A glutamate on a strand of the thiamine biosynthesis protein ThiS offered a nanobody a charged foothold beside a largely hydrophobic surface. The structures and binding outcomes that follow were all computed, and none was tested experimentally. Residues are numbered sequentially along each chain, without antibody numbering.

Target: MKLTINGQNMTFSNRIIHVDQLLKELDLKVKTVVVELNRHILTREDHDEAVLKDGDSLEIVHFVGGG

Starting nanobody: QVQLQESGGGLVQAGGSLRLSCAASGTIVSTSTTGWYRQAPGKEREFVATIFTSGGKIYADSVKGRFTISRDNAKNTVYLQMNSLKPEDTAVYYCAVVQFSGGFKDYWGQGTQVTVSS

A model of the two together, with the target as the first chain:
């Protein structure tokens, strides 16, 4: 499954289905992040229901300054 | 090299308005997620607003309805319009570009002071 994350193309296993699974793969679980999936800003509650498809575009930001 | 320069800060009376500017070089604001953060004396840096490359915007609850983030792609500049300012908005305001390449990599400006007097 090919995704664009913050403008960078990345490839993931097709076993990843939902946004929360992707965040775990990126080591970004349940931390203070905000995700935009295909121009839709997700609530934290949406992460385990939002479905990823090949060619999807994501933008991920820190909700609190991390560095 | 990514460089960010904030401007537009200053001293203003409560209820007043300021417009902050973040001029970027070494990156393109239309293809970068850009945000504003602030840090008051003795407090941790906090999120204020973000504009995504899509044009989608998010705001901290404390500024929602009063602050507006925008960008001018021709000038490679991101703005923060701050209306109905309160003494609690007093802080150094930082512009940041958030990148993800195997991890978060943030670029920060030097900050601009905003002081809201009662």
């Amino acid at each position: 499954m090919k995704l664009t994350i913050n403008g960078q193309n990345m490839t993931f296993s097709n076993r990843i289905i939902h946004v929360d699974q992707l965040l775990k793969e990126l080591d970004l679980k349940v931390k203070t992040v905000v995700v935009e999936l295909n121009r839709h800003i997700l609530t934290r509650e949406d992460h385990d229901e939002a479905v990823l498809k090949d060619g999807d575009s994501l933008e991920i930001v820190h909700f609190v300054g991390g560095g | 090299q990514v460089q960010l320069q904030e401007s537009g800060g200053g001293l203003v009376q409560a209820g007043g308005s300021l417009r902050l500017s973040c001029a970027a070089s070494g990156t393109i604001v239309s293809t970068s997620t850009t945000g504003w953060y602030r840090q008051a004396p003795g407090k941790e840096r906090e999120f204020v607003a973000t504009i995504f490359t899509s044009g989608g915007k998010i705001y901290a609850d404390s500024v929602k309805g009063r602050f507006t983030i925008s960008r001018d792609n021709a000038k490679n500049t991101v703005y923060l319009q701050m209306n109905s300012l309160k003494p609690e908005d007093t802080a150094v305001y930082y512009c940041a570009v958030v990148q993800f390449s195997g991890g978060f990599k943030d670029y920060w400006g030097q900050g601009t002071q905003v002081t809201v007097s009662s």

That glutamate, target Glu59, hydrogen-bonded to binder Thr33 in CDR1 and Thr53 in CDR2. Binder Phe52 lay against target Glu36, Ile41, Glu59 and Val61, while Phe100 and Phe104 in CDR3 covered a patch around target Leu28. This design was the first baseline, and each variant was made from, and compared with, the best design so far.

## Variant 1: F104M

With F104M, the predicted interaction was essentially undisturbed. Methionine kept the phenylalanine's contacts with target Leu28, Ile60, Val61 and His62, losing only Val33. A flexible hydrophobic chain could apparently stand in for the ring, but the baseline kept Phe104.

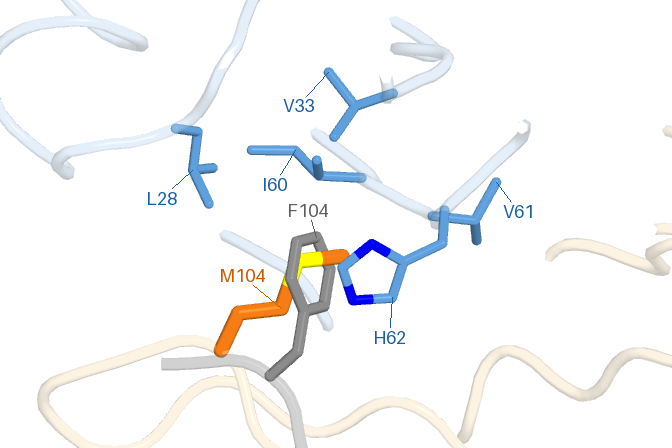
F104M beside target Leu28, Val33, Ile60, Val61 and His62, with the old side chain gray, the new one orange and target residues blue. Here and below, any dashes link polar atoms that lie close in one sampled model; the description keeps to bonds found in a majority of the models.

## Variant 2: F52L/F100Y

F52L/F100Y was predicted to make the nanobody bind worse. Phe52 had spanned target Ile41 and Val61, and Phe100 had rested on target Ile5, Asn6, Leu26 and Leu28. The variant had no reliable pose, so neither mutation could be singled out.

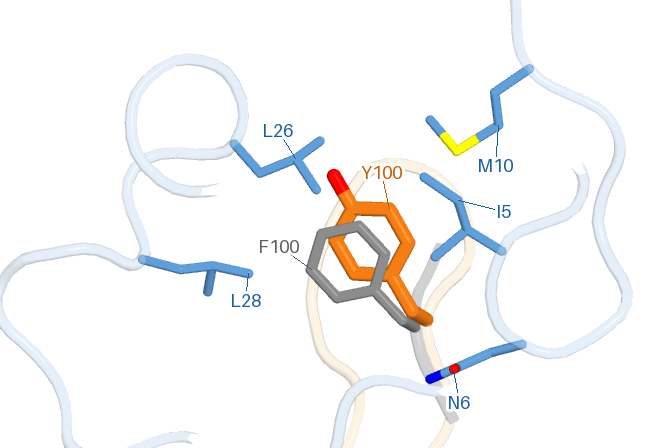
F100Y near target Ile5, Asn6, Leu26 and Leu28.

## Variant 3: V98R/F104L

V98R/F104L weakened the modelled interaction. In CDR3, Val98 had touched target Val61. A long, charged arginine may suit that nonpolar spot poorly, and leucine offers less surface than Phe104, but the complex was too uncertain to show either effect.

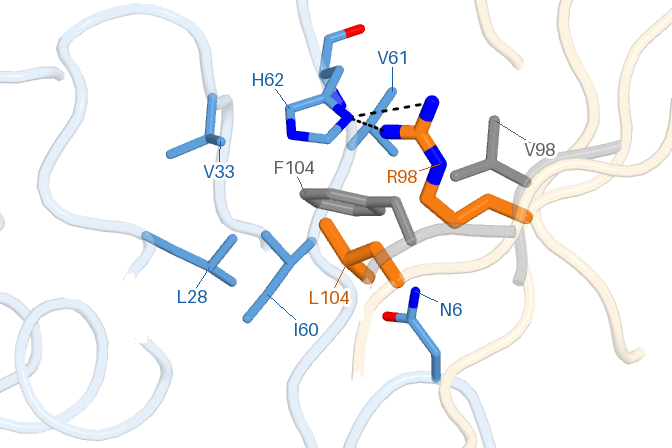
V98R/F104L near target Leu28, Ile60, Val61 and His62.

## Variant 4: T53H/F104Y

Compared with the baseline, T53H/F104Y was predicted to reduce affinity. It removed the Thr53 hydroxyl that bonded to target Glu59 and added a hydroxyl at the mostly hydrophobic site of Phe104. Either could have been costly, and no dependable placement emerged.

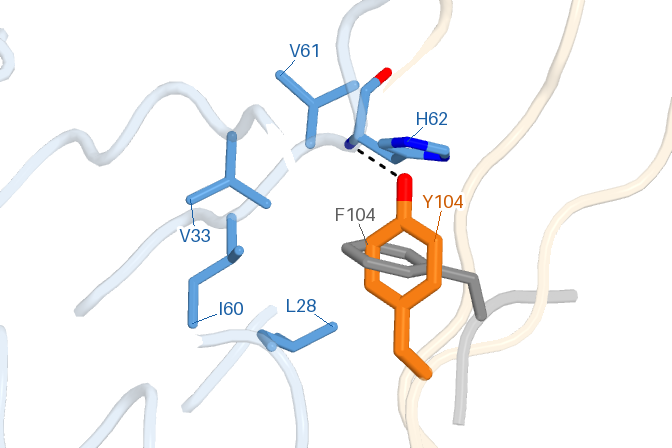
F104Y near target Leu28, Val33, Ile60 and His62.

## Variant 5: V98L/F104Y

V98L/F104Y produced looser computed binding. Both binder positions had touched target Val61, and enlarging them together may have crowded it. Without a convincing pose, that remained an inference.

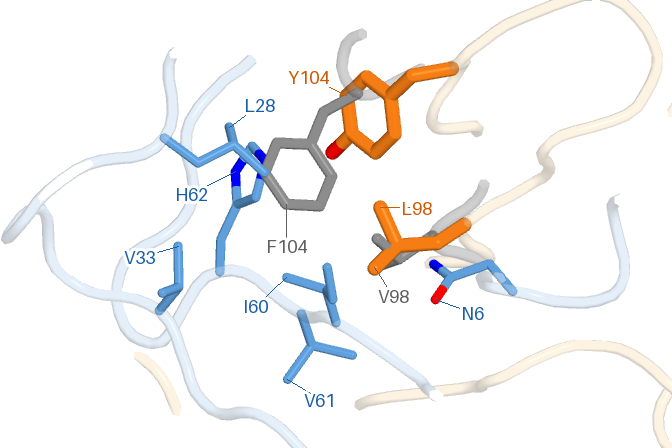
V98L/F104Y laid onto the earlier design's pose, near target Leu28, Val61 and His62.

## Variant 6: F52R/F100L

Due to F52R/F100L, the predicted interaction was severely undermined. Two interface rings disappeared, and no trustworthy pose remained. Although target Glu36 and Glu59 might attract arginine, the Phe52 site also included Ile41 and Val61, which are poor partners for a charge.

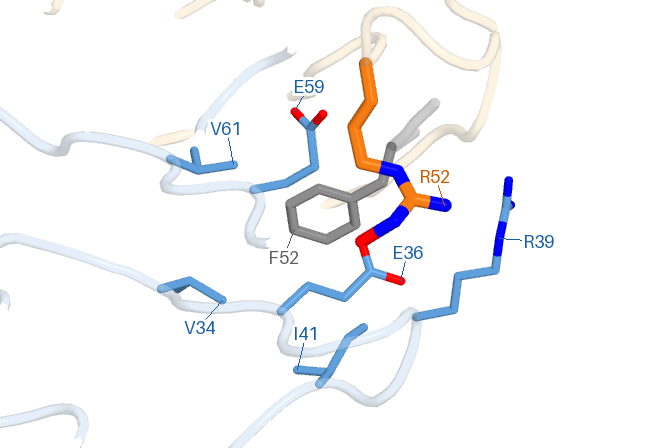
F52R near target Glu36, Ile41, Glu59 and Val61.

## Variant 7: T53H/K57R

T53H/K57R made the nanobody bind worse in the prediction, leaving its placement unresolved. Lys57 in CDR2 had only grazed target Ile41, and arginine preserved its charge. Losing the Thr53 hydroxyl at target Glu59 was the likelier cause, though this was never tested alone.

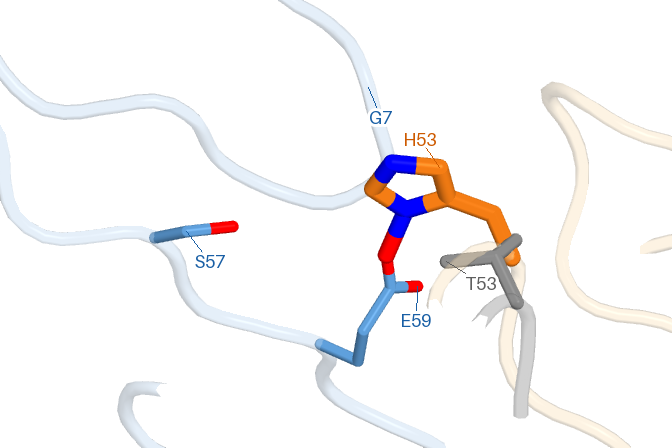
T53H near target Gly7, Ser57 and Glu59.

## Variant 8: S54T

S54T alone weakened the predicted interaction. Ser54 in CDR2 had hydrogen-bonded to target Glu36 and leaned on Arg39. Threonine retains a hydroxyl, so its extra methyl may have crowded the site or strained the loop, but no firm pose showed which.

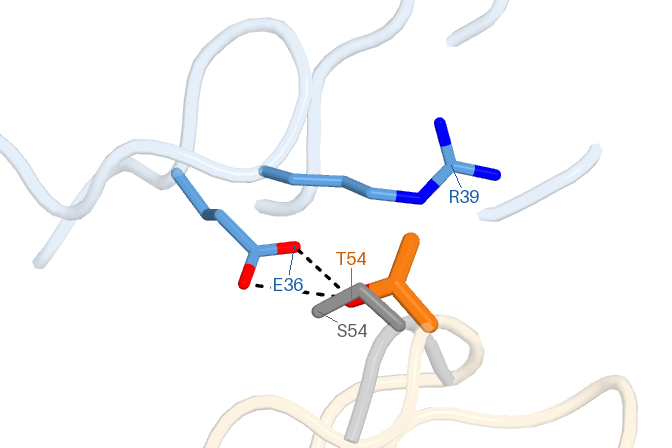
S54T beside target Glu36 and Arg39.

## Variant 9: T50P/F100L

T50P/F100L was expected to reduce affinity and gave no credible pose. Thr50, at the start of CDR2, had scarcely touched target Val61, but proline could distort the backbone leading to Phe52. The cost of replacing Phe100 could not be separated out.

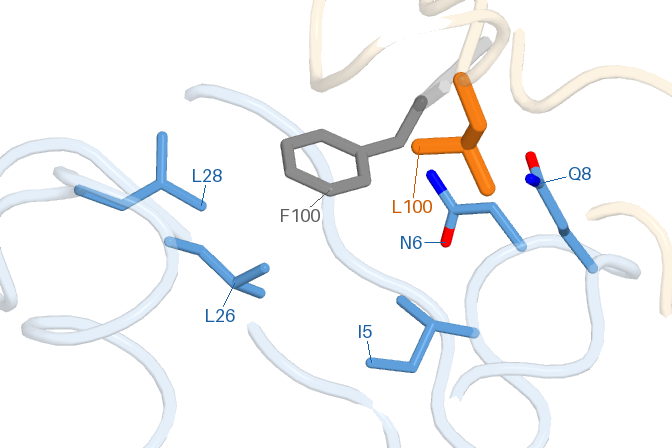
F100L near target Ile5, Asn6, Leu26 and Leu28.

## Variant 10: Q99T/F100Y

Q99T/F100Y produced roughly equivalent predicted binding and was not kept. In CDR3, Thr99 lost the glutamine's faint contact with target Asn6, and Tyr100 left the phenylalanine's patch for target Gln8 and Met10. Framework Tyr37 and Trp108 gained contact with target Val64. This tolerance of Tyr100 suggested that F52L had been the problem in variant 2.

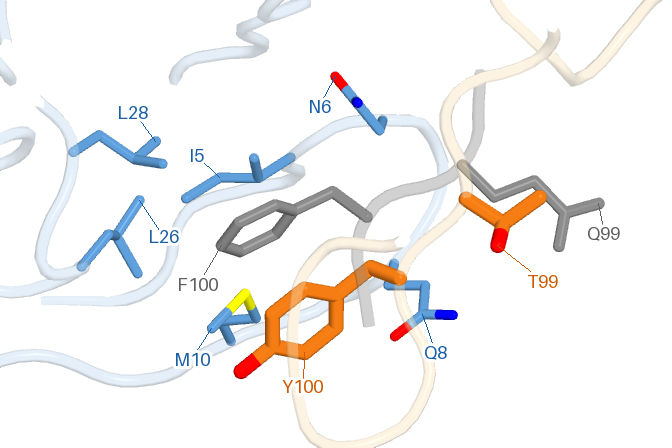
Q99T/F100Y near target Asn6, Gln8, Met10 and Leu28.

## Variant 11: I58S/F100V

With I58S/F100V, the modelled interaction was undermined. Ile58 in CDR2 had covered target Val34 and Ile41. Both mutations shrank hydrophobic side chains, plausibly leaving gaps, although the new contacts could not be established.

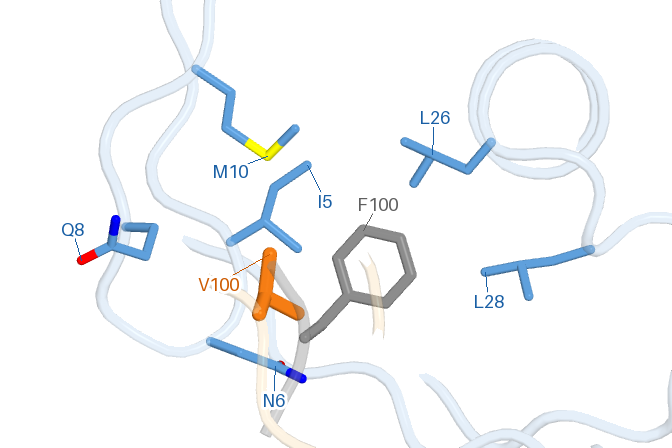
F100V near target Ile5, Leu26 and Leu28.

## Variant 12: S101H/D106I

S101H/D106I was predicted to make the nanobody bind about as before, and the baseline stayed. In CDR3, histidine preserved the serine's hydrogen bond to target Gln8. Asp106 had brushed target His62, whereas isoleucine found no lasting partner.

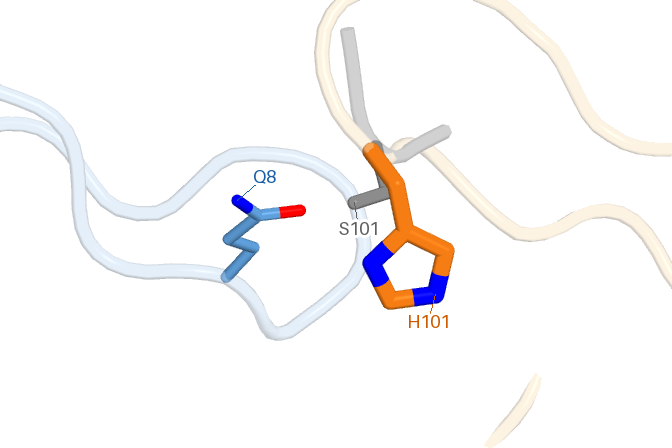
S101H beside target Gln8.

## Variant 13: F52I/K57I

F52I/K57I weakened the computed interaction and left the pose in doubt. Since Lys57 had hardly engaged the target, the likelier explanation was that branched isoleucine could not reproduce the flat surface of Phe52 across target Ile41 and Val61.

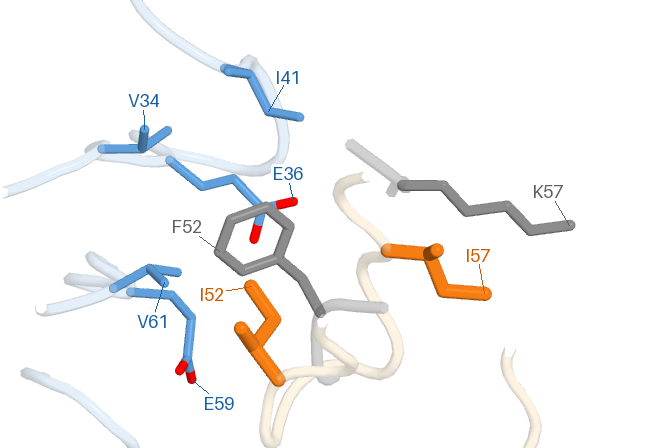
F52I/K57I near target Glu36, Ile41, Glu59 and Val61.

## Variant 14: F100M/D106Y

F100M/D106Y was predicted to enhance affinity greatly and became the baseline. Met100 kept target Ile5 but traded Asn6, Leu26 and Leu28 for Gln8 and Met10. Tyr106 hydrogen-bonded to both the backbone and side chain of target His62 and packed against it, Gly66 and Gly67, while binder Phe104 lost target Val33 and His62. Tyrosine's reach and hydroxyl, both lacking in the earlier Ile106, offered a plausible explanation, but neither mutation was tested alone.

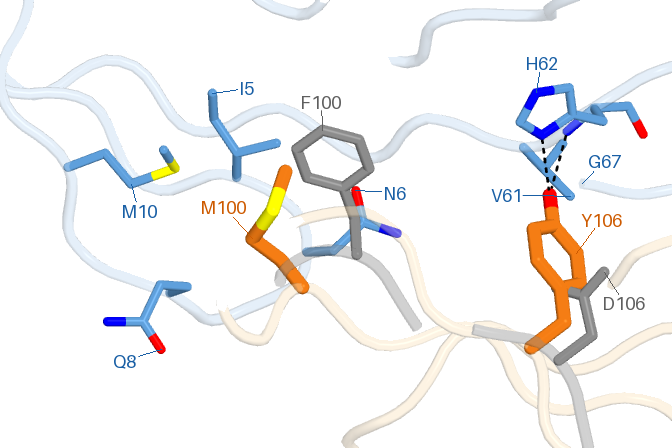
F100M/D106Y near target Ile5, Gln8, Met10, His62 and Gly67.

## Variant 15: F52Y/Y59R

F52Y/Y59R produced much looser predicted binding. Tyr52 kept the ring's contacts and added a hydrogen bond to the backbone of target Val34. Binder Arg59, in CDR2, lost the tyrosine's light touch on target Phe63, and Met100 lost target Ile5. These modest changes did not explain so large a drop.

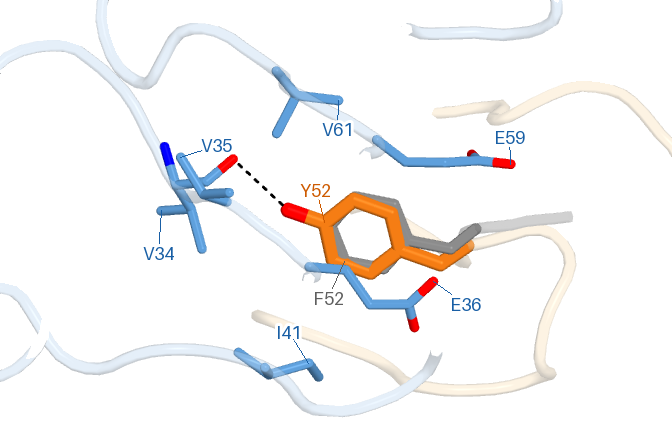
F52Y near target Val34, Glu36, Ile41 and Val61.

## Variant 16: T33S/I58Y

Due to T33S/I58Y, the predicted interaction was reinforced, and both mutations were carried forward. Ser33 kept the hydrogen bond to target Glu59 while giving up Val61. Tyr58 retained target Val34 and Ile41 and also reached Phe63, suggesting that a larger ring suited this hydrophobic surface. Binder Phe52 gained target Val34, Phe104 gained target Ile5 and His62, and Met100 lost target Ile5. The two mutations' contributions could not be separated.

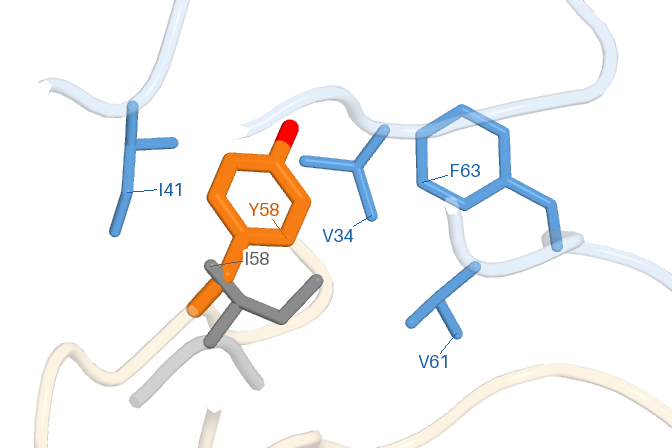
I58Y beside target Val34, Ile41, Val61 and Phe63.

## Variant 17: G56N

G56N was predicted to make the nanobody bind better and joined the baseline. Gly56 in CDR2 had only skimmed target Glu36 and Ile41. Asparagine hydrogen-bonded to target Glu36 and the Arg39 backbone and rested against Ile41. The gain belonged to this one mutation, probably because its short amide reached polar partners that glycine could not.

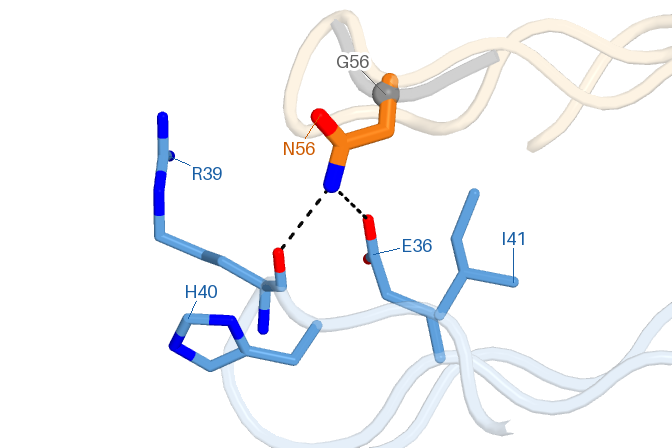
G56N beside target Glu36, Arg39, His40 and Ile41.

## Variant 18: S33L/F52W

S33L/F52W sharply weakened the modelled interaction. Leu33 touched target Glu59, Ile60 and Val61 but lost the serine's hydrogen bond. Trp52 bonded to the backbone of target Glu59 yet lost Val61. Binder Tyr58 also lost target Ile41, and Phe104 lost target Ile5, suggesting that the added bulk disturbed the wider fit.

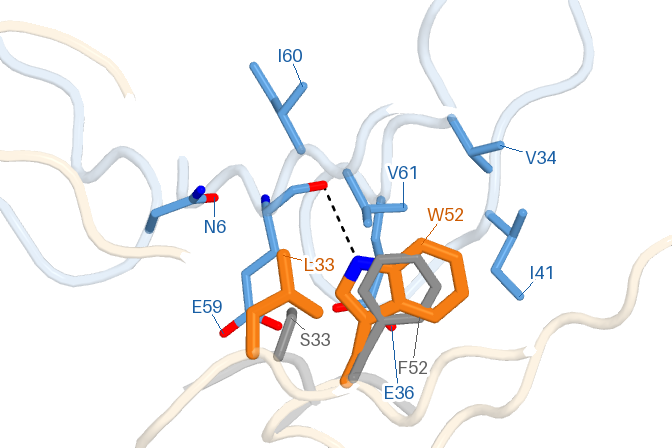
S33L/F52W near target Val34, Ile41, Glu59 and Val61.

## Variant 19: S33K

S33K was predicted to reduce affinity greatly. Despite its complementary charge, lysine merely lay against target Glu59 and Val61, without the serine's hydrogen bond. Binder Phe52 lost target Val61, and Phe104 lost target Ile5. The position appeared to need a short hydroxyl-bearing side chain, as both serine and threonine provided.

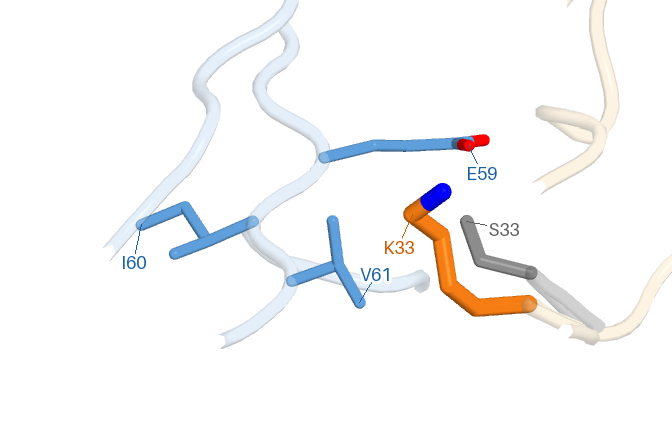
S33K beside target Glu59, Ile60 and Val61.

## What the target wants

The best design was variant 17, carrying T33S/G56N/I58Y/F100M/D106Y. Its interface was confidently modelled, and its predicted binding was far better than that of the starting nanobody.

Final nanobody: QVQLQESGGGLVQAGGSLRLSCAASGTIVSTSSTGWYRQAPGKEREFVATIFTSGNKYYADSVKGRFTISRDNAKNTVYLQMNSLKPEDTAVYYCAVVQMSGGFKYYWGQGTQVTVSS

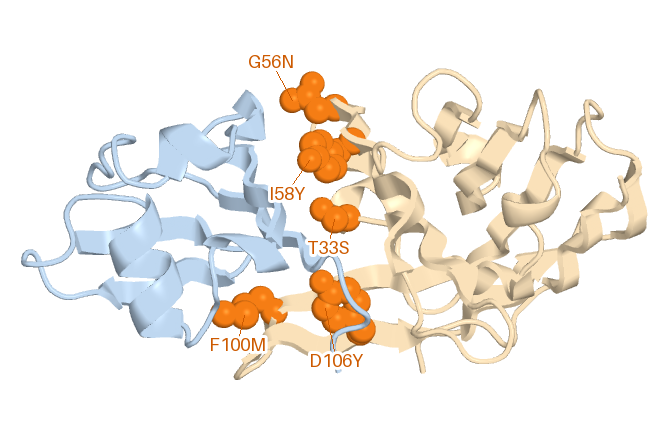
The final complex, with the target pale blue, the binder pale orange and side chains that differ from the start as orange spheres.

The predictions favored small polar side chains facing the target's glutamates: binder Ser33 and Thr53 at Glu59, and Ser54 and Asn56 at Glu36. Beside them, they favored Phe52 across target Ile41 and Val61, and Tyr58 over target Val34, Ile41 and Phe63.

In CDR3, the favored arrangement placed Met100 against target Gln8 and Met10, hydrophobic Phe104 around target Leu28 and Ile60, and a hydrogen-bonding Tyr106 at target His62. Framework Tyr37 and Phe47 added hydrogen bonds to the target backbone at His62 and Phe63.

The predictions argued against long side chains at binder position 33 and even an extra methyl at 54. Every variant that replaced Phe52 or Thr53, or carried Tyr104, also fared worse, although each included a second mutation. An opposite charge or an added hydrogen bond was not enough on its own, and the favored designs extended the interface while preserving the bonds to target Glu36 and Glu59.